The target was a bacterial polymerase nucleotidyl transferase domain-containing protein: MDRPDPITILRQSEHALRERGVLHAALFGSVARGDNHPGSDIDIMVEIDPDARITVFDYVELKEYISNLFEGPVDVVNRDGLKSYVAPAATADAVYAF

The starting binder was an antibody Fv: VH: QVQLQESGPGLVKPSETLSLTCTVSGFSIDKQMLHWVRQAPGKGLEWLGVILEGVGTEYNTPFTSRLTISVDTSKNQFSLKLSSVTAADTAVYYCARAHIRSFDHWGQGTLVTVSS VL: EIVLTQSPDFQSVTPKEKVTITCRASQSVSTFLHWYQQKPDQSPKLLIKHASTLQSGIPSRFSGSGSGTDFTLTINSLEAEDAATYYCQQSFRSSYTFGQGTKLEIK

Here is the predicted structure of the unmutated complex.
């Protein structure tokens, strides 16, 4: 049996991610579209709960946690930090875990 | 190709504000931890602070009252302002990117001299 | 603040020797310790991340070990181009710090 796909891994991690200040998490990019290749990054978008008051260092720990959920390169982006010209494409492709 | 390049005045008068800009290419500035590090002549490296767009900033404790780091995503730049400088602030200033915790890419550095 | 103390401050070395540089942290930093090489008039270059992981593009003669408070950078067969200053850096919590540096020169 192959490893769970990335969206399943994210869904299984909901509680731990919420405890780290994540309000919503999604898969996007080529893996979300299904047109990835064996070198592709797994693109994860997170929306941070502003009431969680996480610091940049808390965010570092969050990125490490997410990166360790997967085998291979992972790109974790904060939804609120996306440039205006990137956000529409990322939103359109997104497959939300929660 | 990831590149970072510092720019700004090489000479600043005491009590004024040191202002530097780092122009980046080869990555999205809004996705990365962006740091400033300095090195006084003949001395070691000193971490100044970090910014992540959409999350916030953190500054090394001695600098919290004088240091501001900001991002201009439209120009792919981030900046450092250090107020009330003295000769002790004379240093080479580096901008750097961290993937997570280590500085994997550095600018070339720019010398700023604080002198009357 | 977590203070990193490197040893030695300076070492004059012969090519092909094995060189060991240590970094001691004032409190545990787990494995969040990294090593950099800086040649004169150049920017630092990442050598080892997370105590023991060799950065891409760095020669295999470099290795790192340790966890907690005691860390070591090893150069197994020194080459002339390895003459430089070496820094450890911790990223454990809310404030990053560097060791004072270790300068290696060629005899």
């Amino acid at each position: 049996m192959d490893r769970p796909d990335p969206i399943t891994i994210l869904r299984q991690s909901e509680h731990a991610l919420r405890e780290r200040g994540v309000l919503h998490a999604a898969l996007f990019g080529s893996v979300a579209r299904g047109d990835n290749h064996p070198g592709s990054d797994i693109d994860i978008m997170v929306e941070i709960d502003p009431d969680a008051r996480i610091t940049v260092f808390d965010y570092v720990e969050l990125k490490e946690y997410i990166s360790n959920l997967f085998e291979g390169p992972v790109d974790v982006v904060n939804r609120d930090g996306l440039k205006s010209y990137v956000a529409p494409a990322a939103t359109a492709d997104a497959v939300y875990a929660f | 190709q990831v590149q970072l390049q510092e720019s700004g005045p090489g000479l600043v008068k005491p009590s004024e504000t040191l202002s530097l800009t780092c122009t980046v290419s080869g990555f999205s500035i809004d996705k990365q931890m962006l740091h400033w590090v300095r090195q006084a002549p003949g001395k070691g490296l000193e971490w100044l602070g970090v910014i992540l767009e959409g999350v916030g900033t953190e500054y090394n404790t001695p600098f919290t009252s004088r240091l501001t780091i900001s991002v201009d995503t439209s120009k792919n730049q981030f900046s450092l302002k250090l107020s009330s400088v003295t000769a002790a602030d004379t240093a080479v200033y580096y901008c750097a990117r961290a993937h997570i915790r280590s500085f994997d890419h550095w600018g070339q550095g720019t010398l700023v001299t604080v002198s009357s | 603040e977590i203070v990193l103390t490197q040893s030695p401050d300076f070492q004059s070395v012969t090519p092909k020797e094995k060189v060991t540089i240590t970094c001691r942290a004032s409190q545990s930093v787990s494995t969040f310790l990294h090593w950099y090489q800086q040649k004169p008039d150049q920017s630092p270059k990442l050598l080892i991340k997370h105590a023991s992981t060799l950065q891409s593009g760095i020669p295999s003669r470099f290795s790192g070990s340790g966890s907690g408070t005691d860390f070591t950078l090893t150069i197994n067969s020194l080459e002339a181009e390895d003459a430089a200053t070496y820094y450890c850096q911790q990223s454990f919590r809310s404030s990053y710090t560097f060791g004072q540096g270790t300068k290696l020169e060629i005899k």

The site centred on a target helix bearing Val56, Phe57, Tyr59, Val60 and Glu64, with Val77 and Asn78 on a nearby strand. The heavy chain (HC) covered most of this surface, while the light chain (LC) joined HC Trp47 around Phe57. Binder residues are marked HC or LC throughout, and unmarked residues belong to the target. Numbering is sequential along each chain. All structures and binding outcomes were computed, not measured. Each round altered the best design so far, called the parent.

Round 1 made the swap HC R101K in CDR-H3, and its predicted effect on binding was a reduction. HC Arg101 had rested against Val60 and formed a salt bridge with Glu64, whereas the variant could not be placed reliably. Lysine keeps the positive charge, so charge alone apparently did not account for what arginine offered.

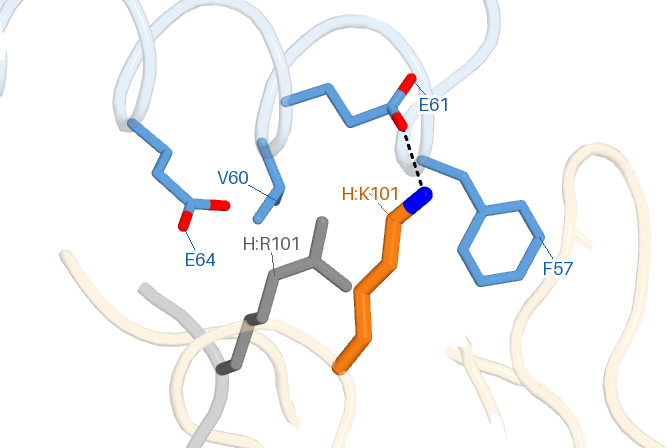
HC R101K beside Val60 and Glu64, with the old side chain in gray, the new one in orange and target residues in blue. Throughout, dashed lines are the polar contacts of just the one model drawn; some don't hold up in repeat predictions, and the text doesn't count them.

Round 2 introduced HC M33L in CDR-H1, and modelled engagement with the target intensified. HC Met33 had touched Val56 and Val60. The leucine kept only Val60, while LC His50 gained a hydrogen bond to Glu64. A less flexible hydrophobic side chain may have seated the helix better. This variant became the parent.

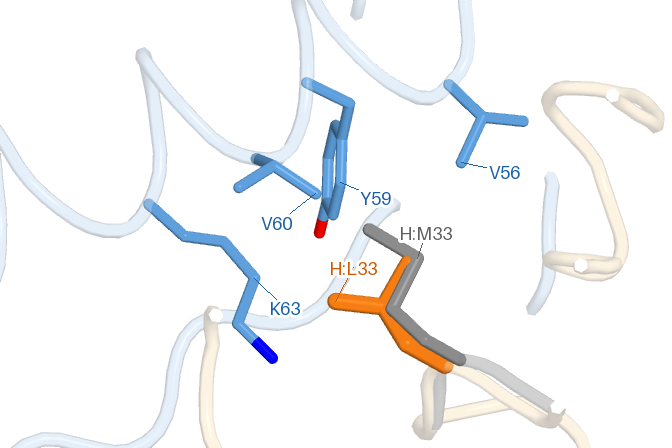
HC M33L among Val56, Tyr59, Val60 and Lys63.

In round 3, the binder with HC E58D in CDR-H2 and HC R101S roughly matched the parent in predicted binding. HC Glu58 had lain against Val56 and Phe57; the shorter aspartate kept Phe57 and hydrogen-bonded to the Val56 backbone. HC Ser101 replaced the arginine's packing and salt bridge with a hydrogen bond to Glu64. The new polar contacts may have offset the losses, and neither swap was retained.

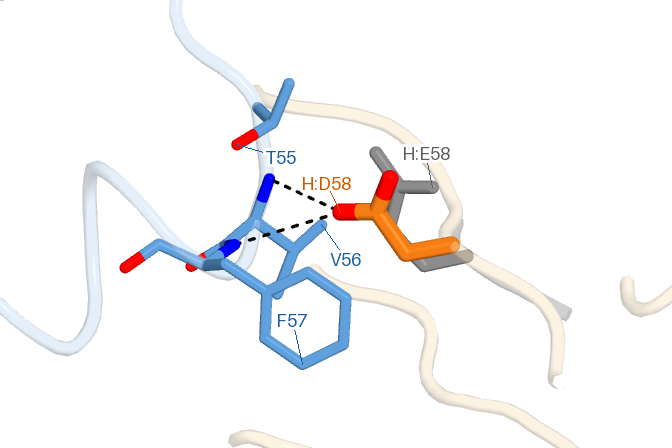
HC E58D beside Thr55, Val56 and Phe57.

Carrying HC D30S in CDR-H1, the binder of round 4 was expected to attach about as firmly as the parent. Both side chains touched Gly81, and a hydrogen bond moved from the backbone of Lys83 to that of Gly81. This looked like an even exchange between small polar residues, and the parent stood.

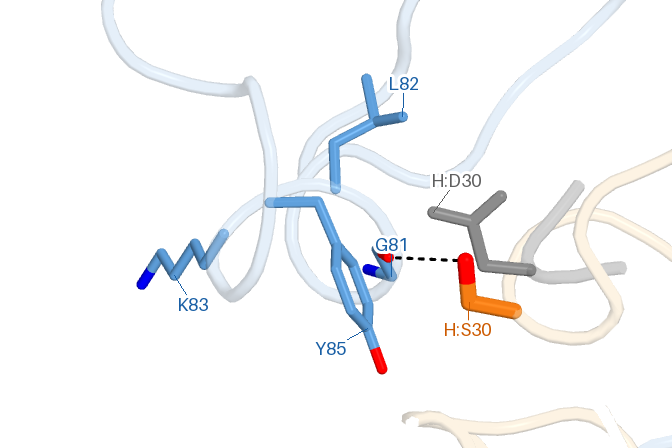
HC D30S near Gly81, Leu82 and Lys83.

Round 5 combined HC E58R with LC Y96W in CDR-L3, a pair that seemed strongly unfavorable to predicted binding. Both original residues had bordered Phe57, with HC Glu58 also meeting Val56, and no dependable complex emerged for the variant. Charge reversal or crowding around the phenyl ring could have been responsible, but the swaps were not tested separately.

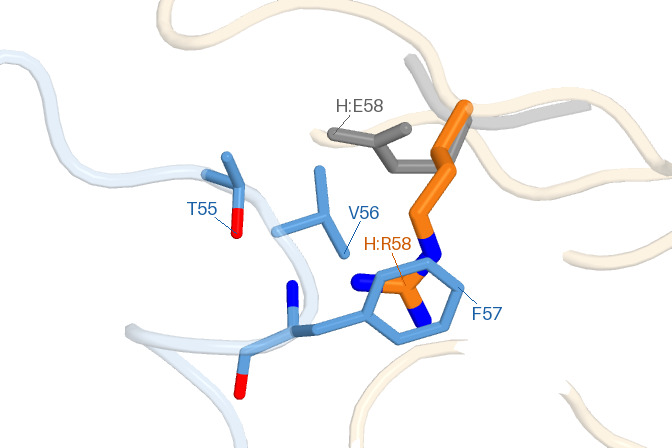
HC E58R laid onto the parent's pose, near Thr55, Val56 and Phe57.

In round 6, the computed effect of LC S94I in CDR-L3 was a large reduction in binding. LC Ser94 had sat against Phe57, and the variant's placement was uncertain. Although isoleucine often suits an aromatic neighbour, this position may have lacked room for a branched side chain.

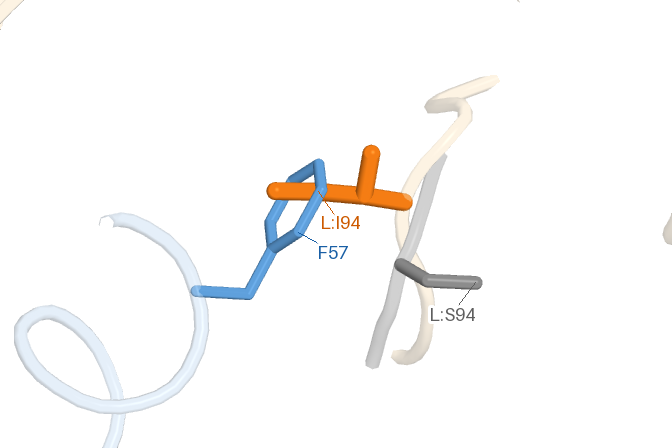
LC S94I laid onto the parent's pose, beside Phe57.

Round 7 paired HC L52F in CDR-H2 with LC S95W in CDR-L3, and predicted engagement faded. HC Leu52 had leaned on Tyr59, while LC Ser95 had only grazed Phe57. Added aromatic bulk was a plausible cause, but without a trustworthy structure it could not be traced to either position.

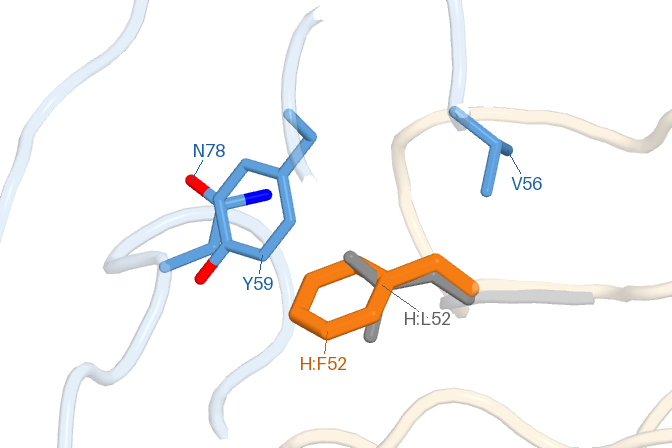
HC L52F laid onto the parent's pose, near Val56, Tyr59 and Asn78.

In round 8, the binder with HC K31N in CDR-H1 was predicted to outbind the parent by a wide margin. HC Lys31 had contacted Val77. The asparagine preserved that contact, reached Asn78 and hydrogen-bonded to its backbone. A short amide apparently suited the strand's available backbone better than a long, charged side chain did. The swap was carried forward.

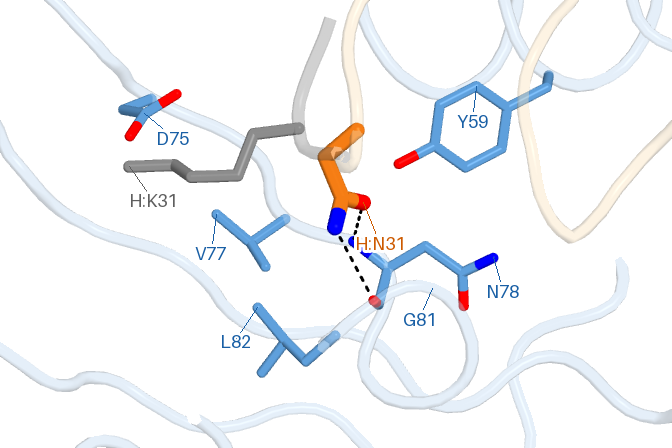
HC K31N near Asp75, Val77, Asn78 and Gly81.

Carrying LC S95P, the binder of round 9 was expected to attach less firmly. The serine's faint contact with Phe57 disappeared, although HC Val50 now met that ring. These small changes did not readily explain the loss. Proline may have constrained the loop between LC Ser94 and LC Tyr96, both partners of Phe57.

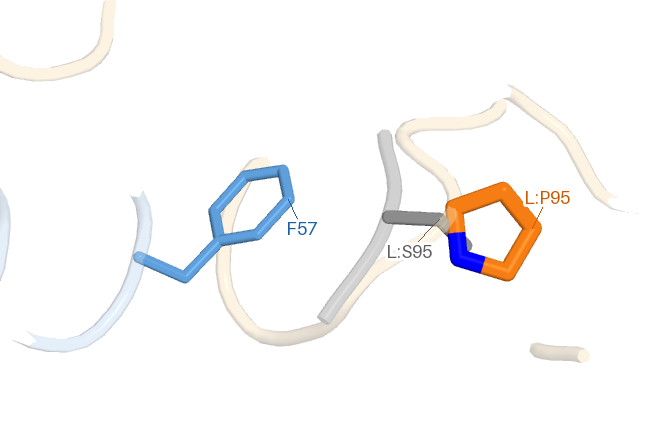
LC S95P near Phe57.

Round 10 placed HC G56W in CDR-H2 and HC I100N in CDR-H3, which together appeared highly unfavorable to modelled binding. The binder adopted a different pose. HC Gly56 had brushed Val56, whereas the tryptophan brushed Asn78. HC Ile100 had skimmed Val60, Lys63, Glu64 and Ser67, whereas the asparagine found no lasting partner. Either added bulk or lost hydrophobic surface might have prompted the shift.

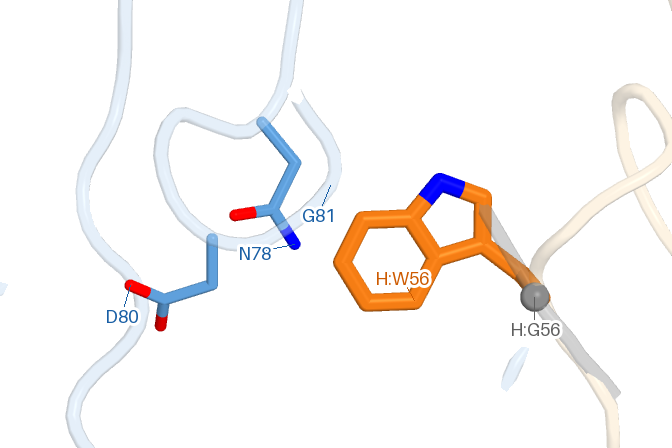
HC G56W near Asn78, Asp80 and Gly81, with the parent laid onto the variant's pose.

In round 11, the predicted effect of HC V50Y in CDR-H2 was a steep drop in binding. HC Val50 had fitted against Val56, and the variant yielded no convincing arrangement. The space between the two proteins was probably too tight there for a phenolic ring.

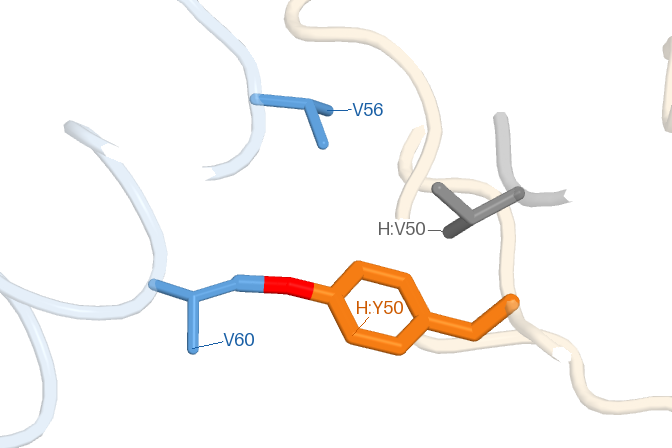
HC V50Y beside Val56 and Val60.

Round 12 joined HC L52D with HC I100L, and computed engagement strengthened. HC Leu52 had contacted Val56 and Tyr59 in this parent, and the aspartate kept only Tyr59. HC Leu100 settled against Lys63 and Glu64, which the isoleucine had scarcely reached. Elsewhere, HC Asn31 gained a hydrogen bond to the Gly81 backbone and HC Glu58 met Thr55. Leucine's more distant branch point may have suited the aliphatic stems of Lys63 and Glu64, but the credit belonged to the pair. Both swaps entered the parent.

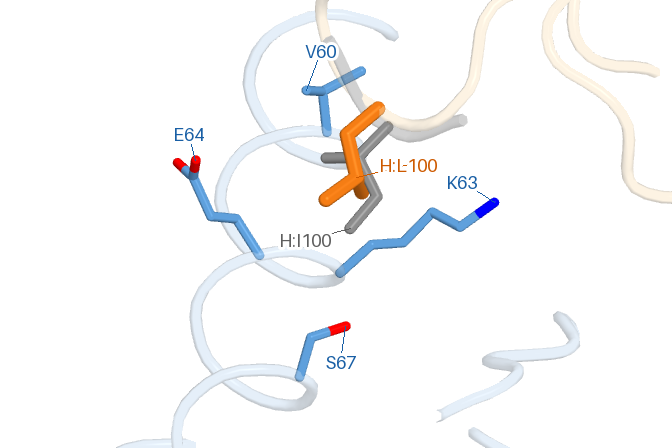
HC I100L among Val60, Lys63, Glu64 and Ser67.

In round 13, the binder with HC E58I fell far short of the parent in predicted binding. Isoleucine retained the contacts with Val56 and Phe57 but lost Thr55, and a new salt bridge between LC Arg93 and Glu61 did not compensate. Together with the aspartate tolerated in round 3, this suggested a preference for an acidic side chain despite the hydrophobic neighbours. A carboxylate may have complemented the free backbone amides at the start of the helix.

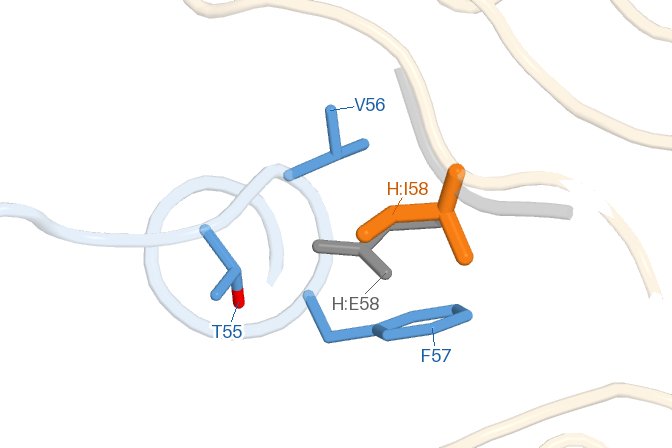
HC E58I beside Thr55, Val56 and Phe57.

Carrying HC N31R and HC R101G, the binder of round 14 was expected to attach much less firmly. HC Arg31 touched Phe28 and Val77 and formed a salt bridge with Asp75, but gave up the hydrogen bonds to the backbone of Asn78 and Gly81. HC Gly101 lost the arginine's hold on Val60 and Glu64, and HC Glu58 left Thr55. The new ion pair apparently could not repay these combined losses.

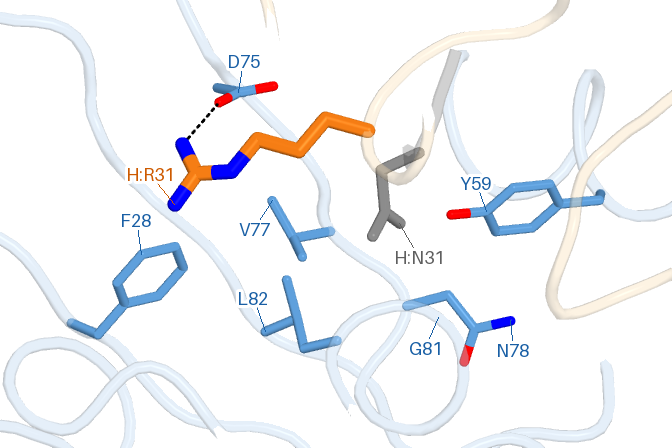
HC N31R near Phe28, Asp75, Val77, Asn78 and Gly81.

In round 15, HC L33I seemed inconsequential for predicted binding. The leucine had pressed on Val60, whereas its isomer only grazed Val60 and Lys63, and HC Arg101 also lost Val60. Meanwhile HC Asp52 reached Val56 and HC Glu53 formed a salt bridge with Lys83, perhaps restoring the balance. The parent kept leucine.

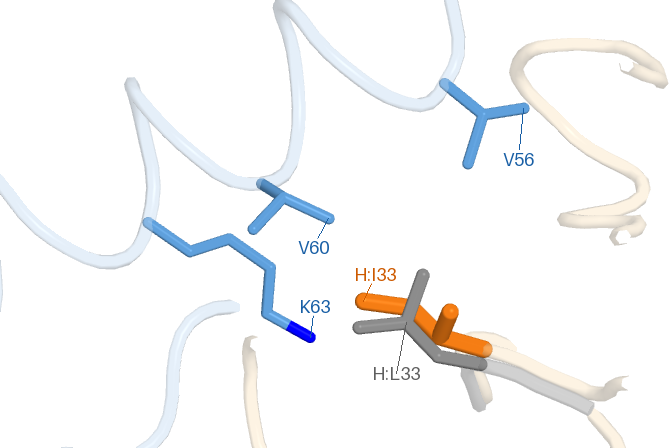
HC L33I beside Val56, Val60 and Lys63.

Round 16 combined HC E53T in CDR-H2 with HC L100Q, and the modelled effect was a large reduction in binding. HC Glu53 had made glancing contact with Gly81, and the threonine hydrogen-bonded to that residue's backbone. HC Gln100, however, lost the leucine's packing against Lys63 and Glu64, while LC Phe32 left Glu64 and HC Glu58 left Thr55. New contacts, including a salt bridge from HC Asp52 to Lys63, did not make up the difference. As in round 10, a polar residue at HC position 100 accompanied the decline, though neither round isolated it.

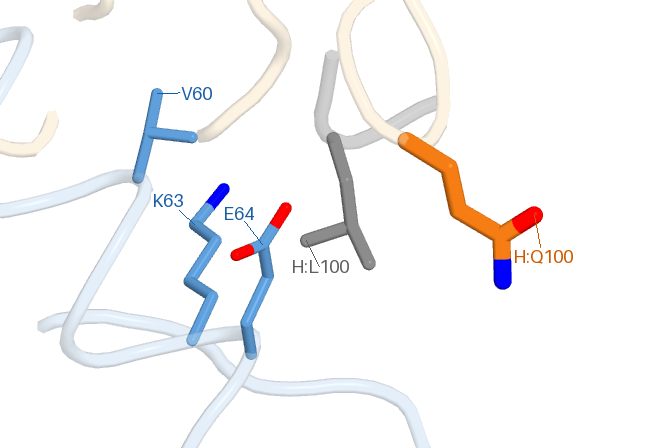
HC L100Q beside Val60, Lys63 and Glu64.

The best design of the series was that of round 12, which carried HC K31N, M33L, L52D and I100L and ranked far above the start in predicted binding: VH: QVQLQESGPGLVKPSETLSLTCTVSGFSIDNQLLHWVRQAPGKGLEWLGVIDEGVGTEYNTPFTSRLTISVDTSKNQFSLKLSSVTAADTAVYYCARAHLRSFDHWGQGTLVTVSS VL: EIVLTQSPDFQSVTPKEKVTITCRASQSVSTFLHWYQQKPDQSPKLLIKHASTLQSGIPSRFSGSGSGTDFTLTINSLEAEDAATYYCQQSFRSSYTFGQGTKLEIK

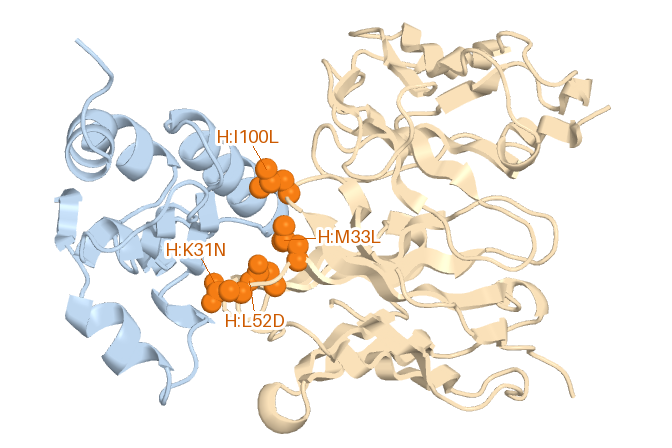
The final complex, with the target in pale blue, the binder in pale orange and side chains that differ from the start as orange spheres.

Overall, the predictions favored compact hydrophobic side chains along the target helix, with polar contacts around them. Val56 was served by HC Val50, and Val60 by leucine or isoleucine at HC position 33, while HC Trp47, LC Ser94 and LC Tyr96 surrounded Phe57. The clearest polar preferences were HC Asn31, bonded to the backbone of Asn78 and Gly81, and an acidic residue at HC position 58 near the start of the helix. At Glu64, HC Arg101 was preferred to lysine, although serine was tolerated alongside HC Asp58. HC Leu100 against Lys63 and Glu64 and HC Asp52 against Tyr59 were favored as a pair.

The predictions disfavored extra bulk at HC position 50 and LC position 94, and proline at LC position 95. Paired swaps argued more tentatively against large aromatic additions elsewhere in CDR-H2 and CDR-L3, and against amide side chains at HC position 100. An added salt bridge did not by itself signal better predicted binding, and close fit and backbone hydrogen bonds appeared to matter more.